Q: How does a small helical binder grip a surface where oily aromatic rings lie among charged side chains? The target is a radical SAM domain protein from Thermodesulfobacteriaceae, and the binder has 67 residues.

Target: MPYLQPFDPWKSPLCTCPTKYSLNPYTGCGHRCLYCYATSFIKDFYHPRPKKEFLRIIEREIKNIPEGSLISLSNSSDPYQPLEETYKLTRKFLELLLERNYRILIITKSDLVLRDLELLAKLRCAVSLTITSKTLYPKLEPFAPSYEKRLQTIKALSEAKIPVSVRLDPIIPVLNEGEILEILDEIAPYVKHITVSTYKAKPDSLKRLIDAFPEKKSFFEKLYLKEGKRFGNAIYLRDEIRYKLIYPVYQKARRYNLSFATCREGLKDFKNPEKCDGSFLIP

Starting binder: NFKKLLIEFMEYYLPDNKEQYEKFMKFRKENGKASPEVYYKFFKEQLGEFFEEFVFDFQLFREDREQ

Modelled complex:
Amino acid sequence: MPYLQPFDPWKSPLCTCPTKYSLNPYTGCGHRCLYCYATSFIKDFYHPRPKKEFLRIIEREIKNIPEGSLISLSNSSDPYQPLEETYKLTRKFLELLLERNYRILIITKSDLVLRDLELLAKLRCAVSLTITSKTLYPKLEPFAPSYEKRLQTIKALSEAKIPVSVRLDPIIPVLNEGEILEILDEIAPYVKHITVSTYKAKPDSLKRLIDAFPEKKSFFEKLYLKEGKRFGNAIYLRDEIRYKLIYPVYQKARRYNLSFATCREGLKDFKNPEKCDGSFLIP
Amino acid sequence: NFKKLLIEFMEYYLPDNKEQYEKFMKFRKENGKASPEVYYKFFKEQLGEFFEEFVFDFQLFREDREQ
Repeated sequence: MPYLQPFDPWKSPLCTCPTKYSLNPYTGCGHRCLYCYATSFIKDFYHPRPKKEFLRIIEREIKNIPEGSLISLSNSSDPYQPLEETYKLTRKFLELLLERNYRILIITKSDLVLRDLELLAKLRCAVSLTITSKTLYPKLEPFAPSYEKRLQTIKALSEAKIPVSVRLDPIIPVLNEGEILEILDEIAPYVKHITVSTYKAKPDSLKRLIDAFPEKKSFFEKLYLKEGKRFGNAIYLRDEIRYKLIYPVYQKARRYNLSFATCREGLKDFKNPEKCDGSFLIP
Repeated sequence: NFKKLLIEFMEYYLPDNKEQYEKFMKFRKENGKASPEVYYKFFKEQLGEFFEEFVFDFQLFREDREQ
């Protein structure tokens, strides 16, 4: 399979909309988030490694990508995870794009994105920064930057006039739900768009969450295993619970005049696939 | 070959949904030469509101197949 993959491989060539591509310079992620969905699909995900011959292969593949296409960097492996300090594959890929007309959505929870700020200013890009919790990040995201560093990263990107959105993702009932509105208050002056998703339980991530928060075991079992909606290898919270978690965030985002979307929630009031990832912010 | 990867994904993704898997295998037997678009239309109709998660999870599954 190519490194630059069509996100939805069934998008027709007759469609005039640019195709969205997914790119991960690394396999696996060193942030080791407990709630991670990618661990169900990608072997040894917590032990990151550079993709083999990445630059040579991507230099070839990019020639087959239509101009104006959206490249999502990254949907499984954070492009600014600790390994990027060593290999700089993300930086080298962005340098390759300086001569090309592509739209880049950067999805990260890392302050290392600021290393490349001058480069980002020369690209058609937006940054979507993930924040889950003010107080629980040491357990939930043991090797990711602190909440304070992420807040400062958002401020710095905003001051540099890089379009910024925030993923309040995932909202995990009985864990971080009580902090989400406060986080929104603190980030609102600096961002253009908010994306929200609730935690979808997969067997491996649910076990990790229960092991880390054993006092919440009965709540997780009730909300997901007893009352949840099963699909594939995931269990969704039932619609009423997802609405209860999301609606207050939507109301507050409206009061701040922020753009708002949910990803893969299915709720009619919040569905806007074109806004979901924040790529509409890309100039 | 997206069709081969799609079959492998469904075998991984729906281990406890033998009836849905058998529906898929019947569809494939009857539509073996059909385009990938016909296959995705079938899944879109079967999965309804969860089709977006299917698309997202399939791209994650394809990520591992590059190793």

A: It has to cover the rings while leaving nearby polar groups with partners or water. Every structure and outcome here is a model prediction, not an experimental finding.

Q: The first mutant carries binder changes Leu5→Ile and Glu66→Leu. Leu5 rests on target Met1, which Glu66 only grazes. Is this a predicted upgrade?

A: Yes, an upgrade, and it becomes the current lead. Ile5 keeps its contact, while Leu66 lies against target Met1, Tyr3 and Lys51. A hydrocarbon side chain probably suits that patch better than a carboxylate, though neither change is tested alone.

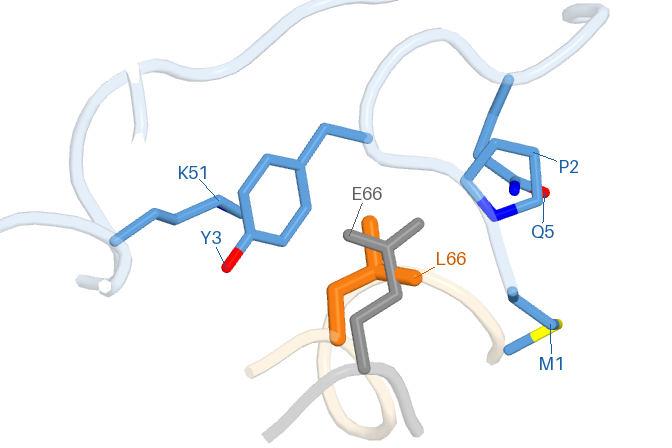
Glu66→Leu near target Met1, Tyr3 and Lys51, with the old side chain gray, the new one orange and target residues blue. The close-ups each come from a single predicted structure, whose polar contacts are dashed; some don't hold up in repeat predictions, and the text doesn't count them.

Q: Tyr13 in the first helix touches target Phe41, Gly232 and Asn233, while Ala34 has no steady partner. Is Tyr13→Met with Ala34→Gly likely to gain or lose affinity?

A: It is predicted to lose affinity, so the lead stays. Met13 loses target Phe41 and only brushes Phe231, Gly232 and Asn233. A flexible chain may fill this space less well than a ring, and Gly34, still without a partner, may loosen its loop.

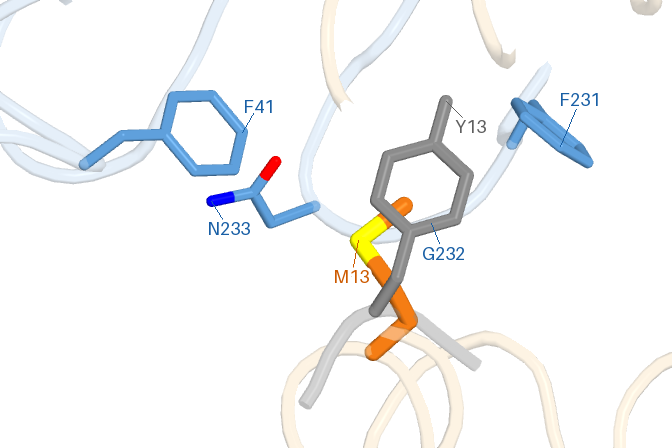
Tyr13→Met beside target Phe41, Phe231, Gly232 and Asn233.

Q: Take Asn17→Asp, Lys44→Arg and Glu53→Gln. Asn17 and Lys44 have no steady partners, while Glu53 hydrogen-bonds to target Tyr236 and forms a salt bridge with Arg264. Stronger binder, weaker binder or no change?

A: A stronger binder by prediction, and all three carry forward. Asp17 meets target Arg230 and hydrogen-bonds to the Gly232 backbone. Gln53 gives up the salt bridge but keeps the Tyr236 bond and touches Phe231 and Arg264. Arg44 finds no partner here. The new loop anchor plausibly helps, but the credit is shared.

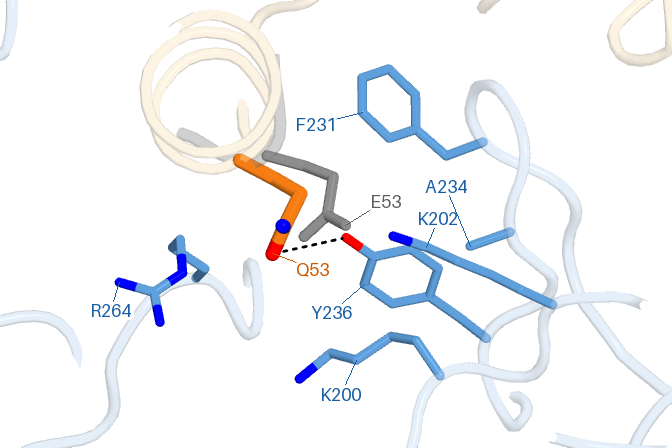
Glu53→Gln among target Phe231, Tyr236 and Arg264.

Q: Now Tyr13→Met comes with Arg62→Lys. Tyr13 contacts target Phe41 and the Phe231 to Asn233 stretch. Arg62 touches target Pro9 and hydrogen-bonds to Gln5 and the backbone of Pro6 and Phe7. What is the impact on binding strength?

A: Predicted binding strength decreases, and both are dropped. Lys62 touches target Met1 and keeps the Gln5 bond but loses the backbone bonds, probably because one amine cannot span what arginine's broad tip does. Met13 retains only target Phe41 and Asn233, and binder Asp17 loses its anchor.

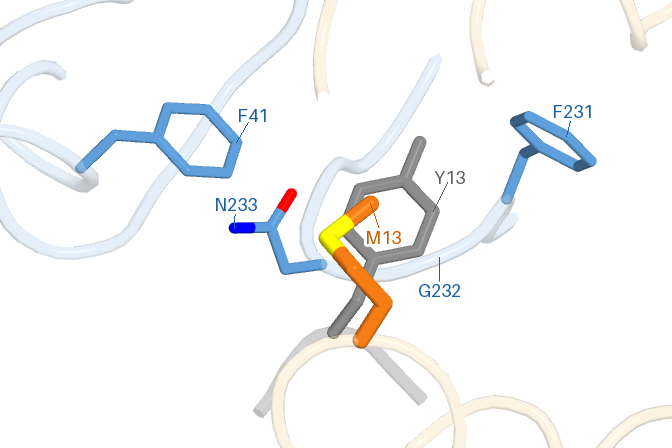
Tyr13→Met with target Phe41, Phe231, Gly232 and Asn233.

Q: In the third helix, Phe43 has no steady partner and Leu47 leans on target Phe231. Is Phe43→Met with Leu47→Ala an upgrade?

A: Yes, a predicted upgrade, and the new lead. Met43, Ala47 and binder Gln20 all touch target Phe231. Trimming bulk may let the binder settle around that ring.

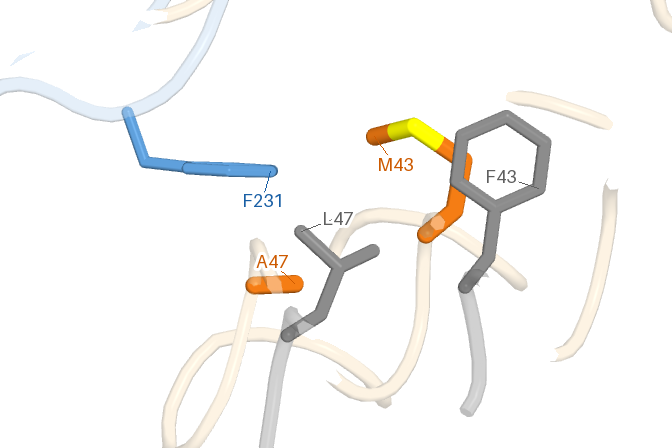
Leu47→Ala and Phe43→Met around target Phe231.

Q: Asp17 holds target Arg230 and Gly232, and Gln20 touches Phe231. Would Asp17→Glu with Gln20→Glu gain or lose affinity?

A: A loss is predicted, so the lead stands. Glu17 only skims target Arg230, without the Gly232 bond, and Glu20 leaves Phe231. Aspartate's shorter reach may fit this loop better, and a charge is probably a poor neighbor for the ring.

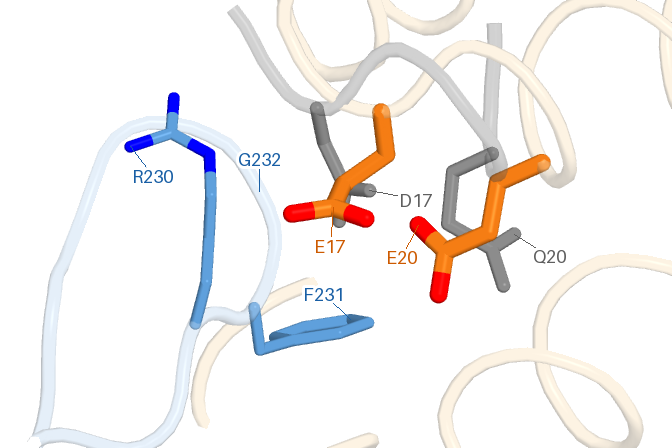
Asp17→Glu and Gln20→Glu near target Arg230, Phe231 and Gly232.

Q: Consider Gln20→Leu, Pro36→Ala and Leu60→Ala. Gln20 touches target Phe231, Pro36 touches Trp10, and Leu60 contacts Tyr37, Ala38, Phe41 and Ser76. Stronger, weaker or no change?

A: Stronger in the prediction, and this becomes the current lead. Leu20 and Ala36 keep the same partners, while Ala60 retains only target Tyr37 and Phe41. Leucine plausibly offers Phe231 a better nonpolar surface. The contacts do not show whether shrinking position 60 helps or is merely tolerated.

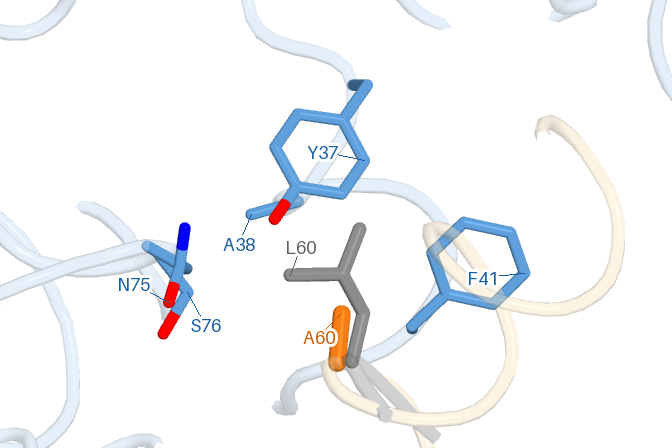
Leu60→Ala beside target Tyr37, Ala38, Phe41 and Ser76.

Q: Leu14 grazes target Gly232, Tyr40 hydrogen-bonds to Asp8 and covers Pro9 and Trp10, and Phe61 meets Phe41. How do Leu14→Thr, Tyr40→Asn and Phe61→Gln affect binding?

A: Predicted binding strength falls sharply, and the mutant is discarded. No reliable bound arrangement emerges, so there are no new contacts to read. Replacing two rings with polar amides likely uncovers nonpolar surface, and the binder's own fold may suffer too.

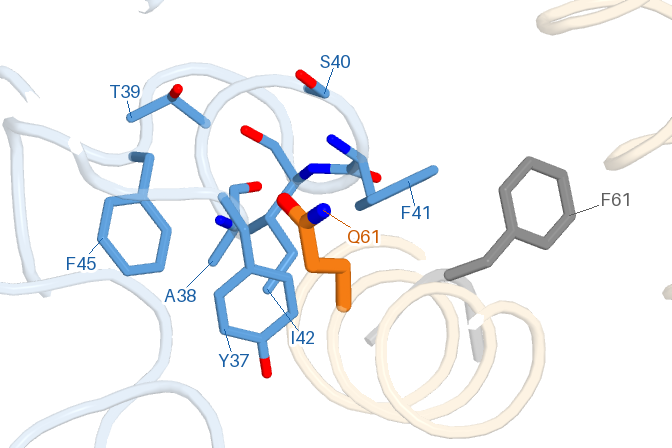
Phe61→Gln, laid onto the earlier design's pose, near target Tyr37, Phe41 and Ile42.

Q: In the fourth helix, Ala60 touches target Tyr37 and Phe41, and Phe61 also touches Phe41. Is Ala60→Gly with Phe61→Leu an upgrade?

A: No, a large predicted downgrade, and the lead is unchanged. The binder cannot be placed with any certainty. Glycine removes a contacting methyl and tends to destabilize helices, while leucine lacks a flat aromatic face. Either could be responsible.

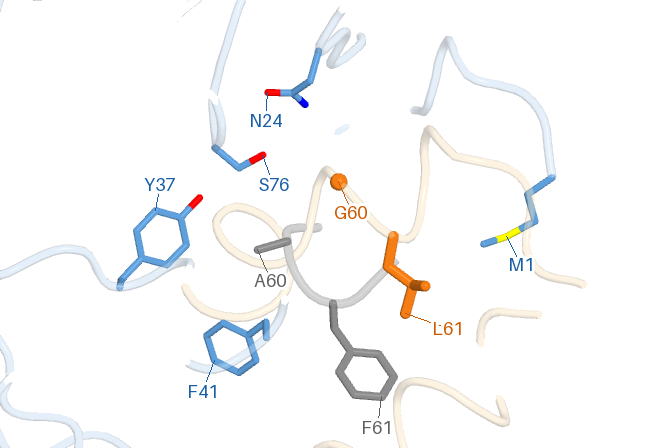
Ala60→Gly and Phe61→Leu, laid onto the earlier design's pose, near target Tyr37 and Phe41.

Q: Glu52 hydrogen-bonds to the backbone of target Arg264, and Gln53 to Tyr236. Asp64 bonds to the target's Lys43 backbone and pairs with Arg49. Do Glu52→Trp, Gln53→Tyr and Asp64→Ser gain or lose affinity?

A: They are expected to lose a great deal, and none is kept. Trp52 reaches target Phe7, and Tyr53 spreads widely, bonding to the backbone of Arg264 and Glu265. Yet the original polar links all vanish, and Ser64 touches only target Ile42. The added bulk apparently cannot make up for them.

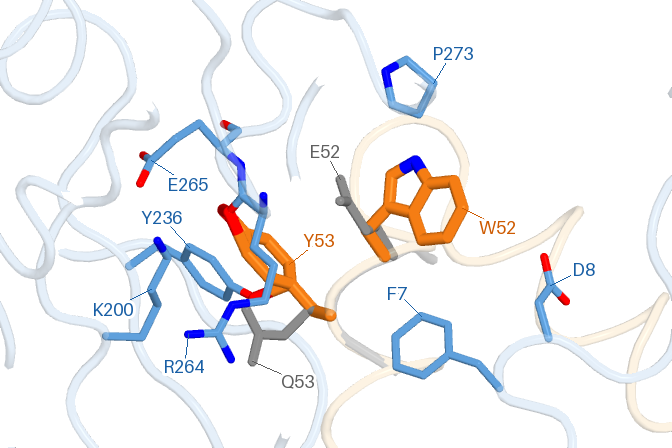
Gln53→Tyr and Glu52→Trp near target Phe7, Tyr236, Arg264 and Glu265.

Q: Glu49 pairs with target Lys229 but also sits near the like-charged Asp239, and Arg65 grazes Met1. Is Glu49→Leu with Arg65→Tyr stronger, weaker or no change?

A: No real change is predicted, so the lead stays. Leu49 touches target Gly266 and Lys268, and Tyr65 still only skims Met1. Losing an attraction and a repulsion together may roughly cancel.

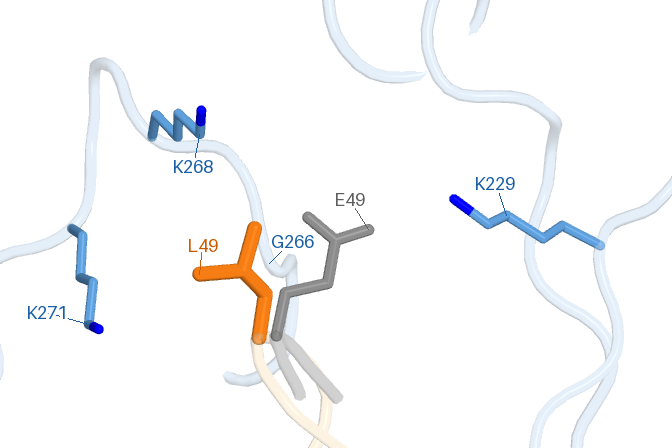
Glu49→Leu near target Lys229, Gly266 and Lys268.

Q: Tyr13 spans target Phe41 and the Phe231 loop, and Glu52 bonds to the Arg264 backbone. What is the impact of Tyr13→Phe with Glu52→Gln?

A: Predicted binding strength is essentially unaffected, and neither is adopted. Phe13 loses target Phe41 but keeps the loop contacts, including a main-chain bond to Asn233. Gln52 touches target Arg264 without the hydrogen bond. This suggests the ring at 13 matters more than its hydroxyl.

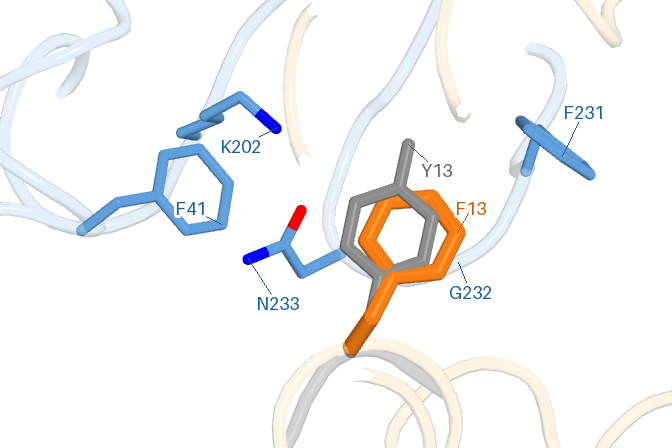
Tyr13→Phe beside target Phe41, Phe231, Gly232 and Asn233.

Q: Gln53 bonds to target Tyr236, Glu63 bonds to Asn24 and pairs with Lys51, and Leu66 covers Met1, Tyr3 and Gln5. Are Gln53→Met, Glu63→Pro and Leu66→His an upgrade?

A: No, a severe predicted downgrade, so the lead holds. No trustworthy complex emerges. Proline is a natural suspect, since it disrupts helices and removes the carboxylate, but the other changes may contribute.

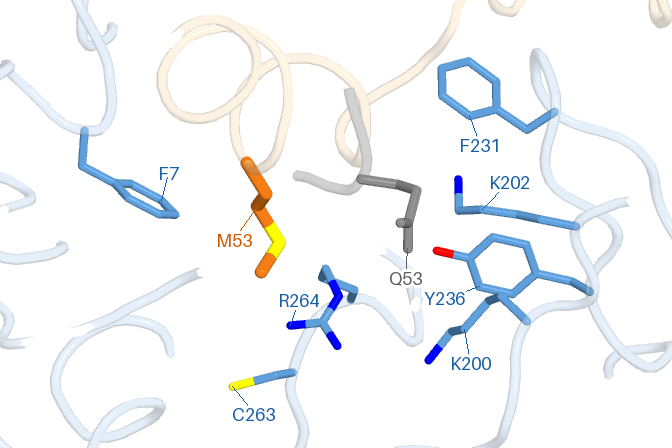
Gln53→Met, laid onto the earlier design's pose, near target Phe231, Tyr236 and Arg264.

Q: Phe56 contacts target Phe7, Tyr37 and Arg264, and Phe61 contacts Phe41. Is Phe56→Gln with Phe61→Trp likely to gain or lose affinity?

A: Likely neither; predicted affinity holds, and the lead is retained. Gln56 loses target Phe7 but stays on Tyr37 and hydrogen-bonds to Arg264, perhaps an even trade. Trp61 still meets target Phe41, consistent with a preference for a ring there.

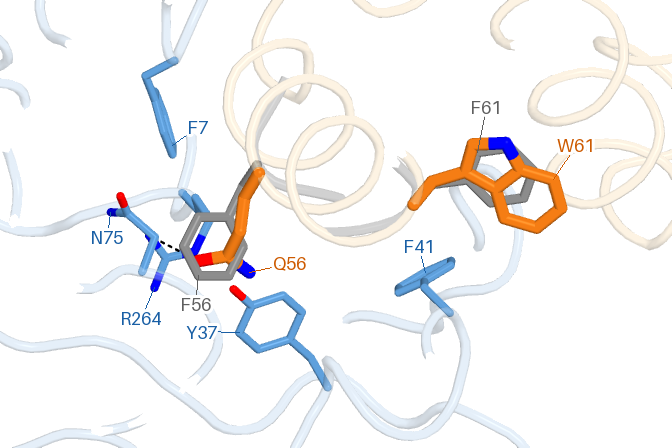
Phe56→Gln and Phe61→Trp among target Phe7, Tyr37, Phe41 and Arg264.

Q: Asp17 holds target Arg230 and Gly232, Glu37 touches Trp10, and Gln53 contacts Phe231, Tyr236 and Arg264. Are Asp17→Glu, Glu37→Phe and Gln53→Glu stronger, weaker or no change?

A: Weaker by prediction, and none is kept. Glu17 retains the target Gly232 bond this time, Phe37 touches Trp10, and Glu53 leaves Phe231 while forming salt bridges with Lys202 and Arg264. The contacts do not readily explain the loss, though taking a charge out of water can cost more than its salt bridges repay.

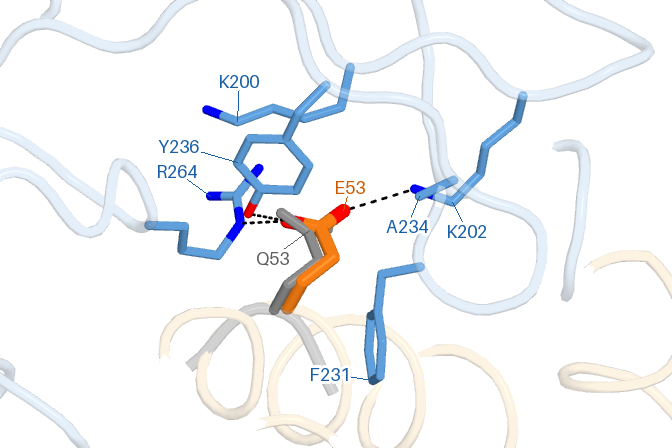
Gln53→Glu among target Lys202, Phe231, Tyr236 and Arg264.

Q: Which design is best overall?

A: The lead that gained Leu20, Ala36 and Ala60, which also carries Ile5, Asp17, Met43, Arg44, Ala47, Gln53 and Leu66. It is predicted to bind far better than the start, with a confidently modelled interface.

Final binder: NFKKILIEFMEYYLPDDKELYEKFMKFRKENGKASAEVYYKFMREQAGEFFEQFVFDFQAFREDRLQ

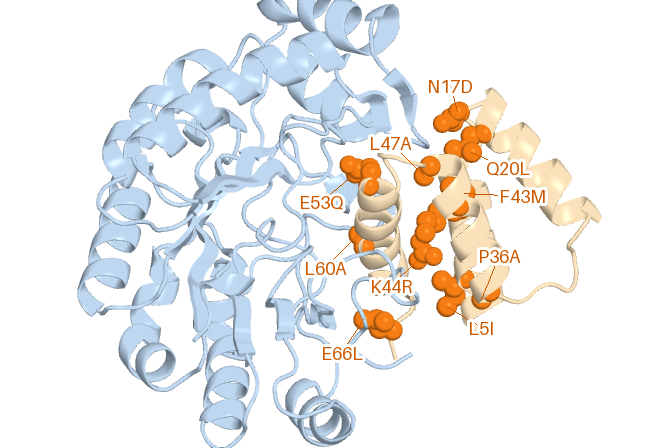
The whole final complex, with the target pale blue, the binder pale orange and side chains that differ from the start as orange spheres.

Q: What does this target want from a binder?

A: The predictions favor nonpolar cover for its exposed rings. That means aromatic binder residues at 13 and 61 near target Phe41, Tyr40 over target Trp10, and Leu20 with a small Ala47 against target Phe231. Alanine suffices at binder position 60, and leucine suits 66, beside the start of the target chain.

They also favor well-fitted polar groups on the binder: short Asp17 at the target's Gly232 backbone, neutral Gln53 by target Tyr236, and Arg62, Glu63 and Asp64 along the fourth helix. Binder positions 49, 56 and 65 look more forgiving.

The predictions discourage glycine or proline in that helix, removing the rings at 13, 40 or 61, and placing extra negative charge beside target Phe231. Every mutant combines changes, so each single-position preference remains an inference.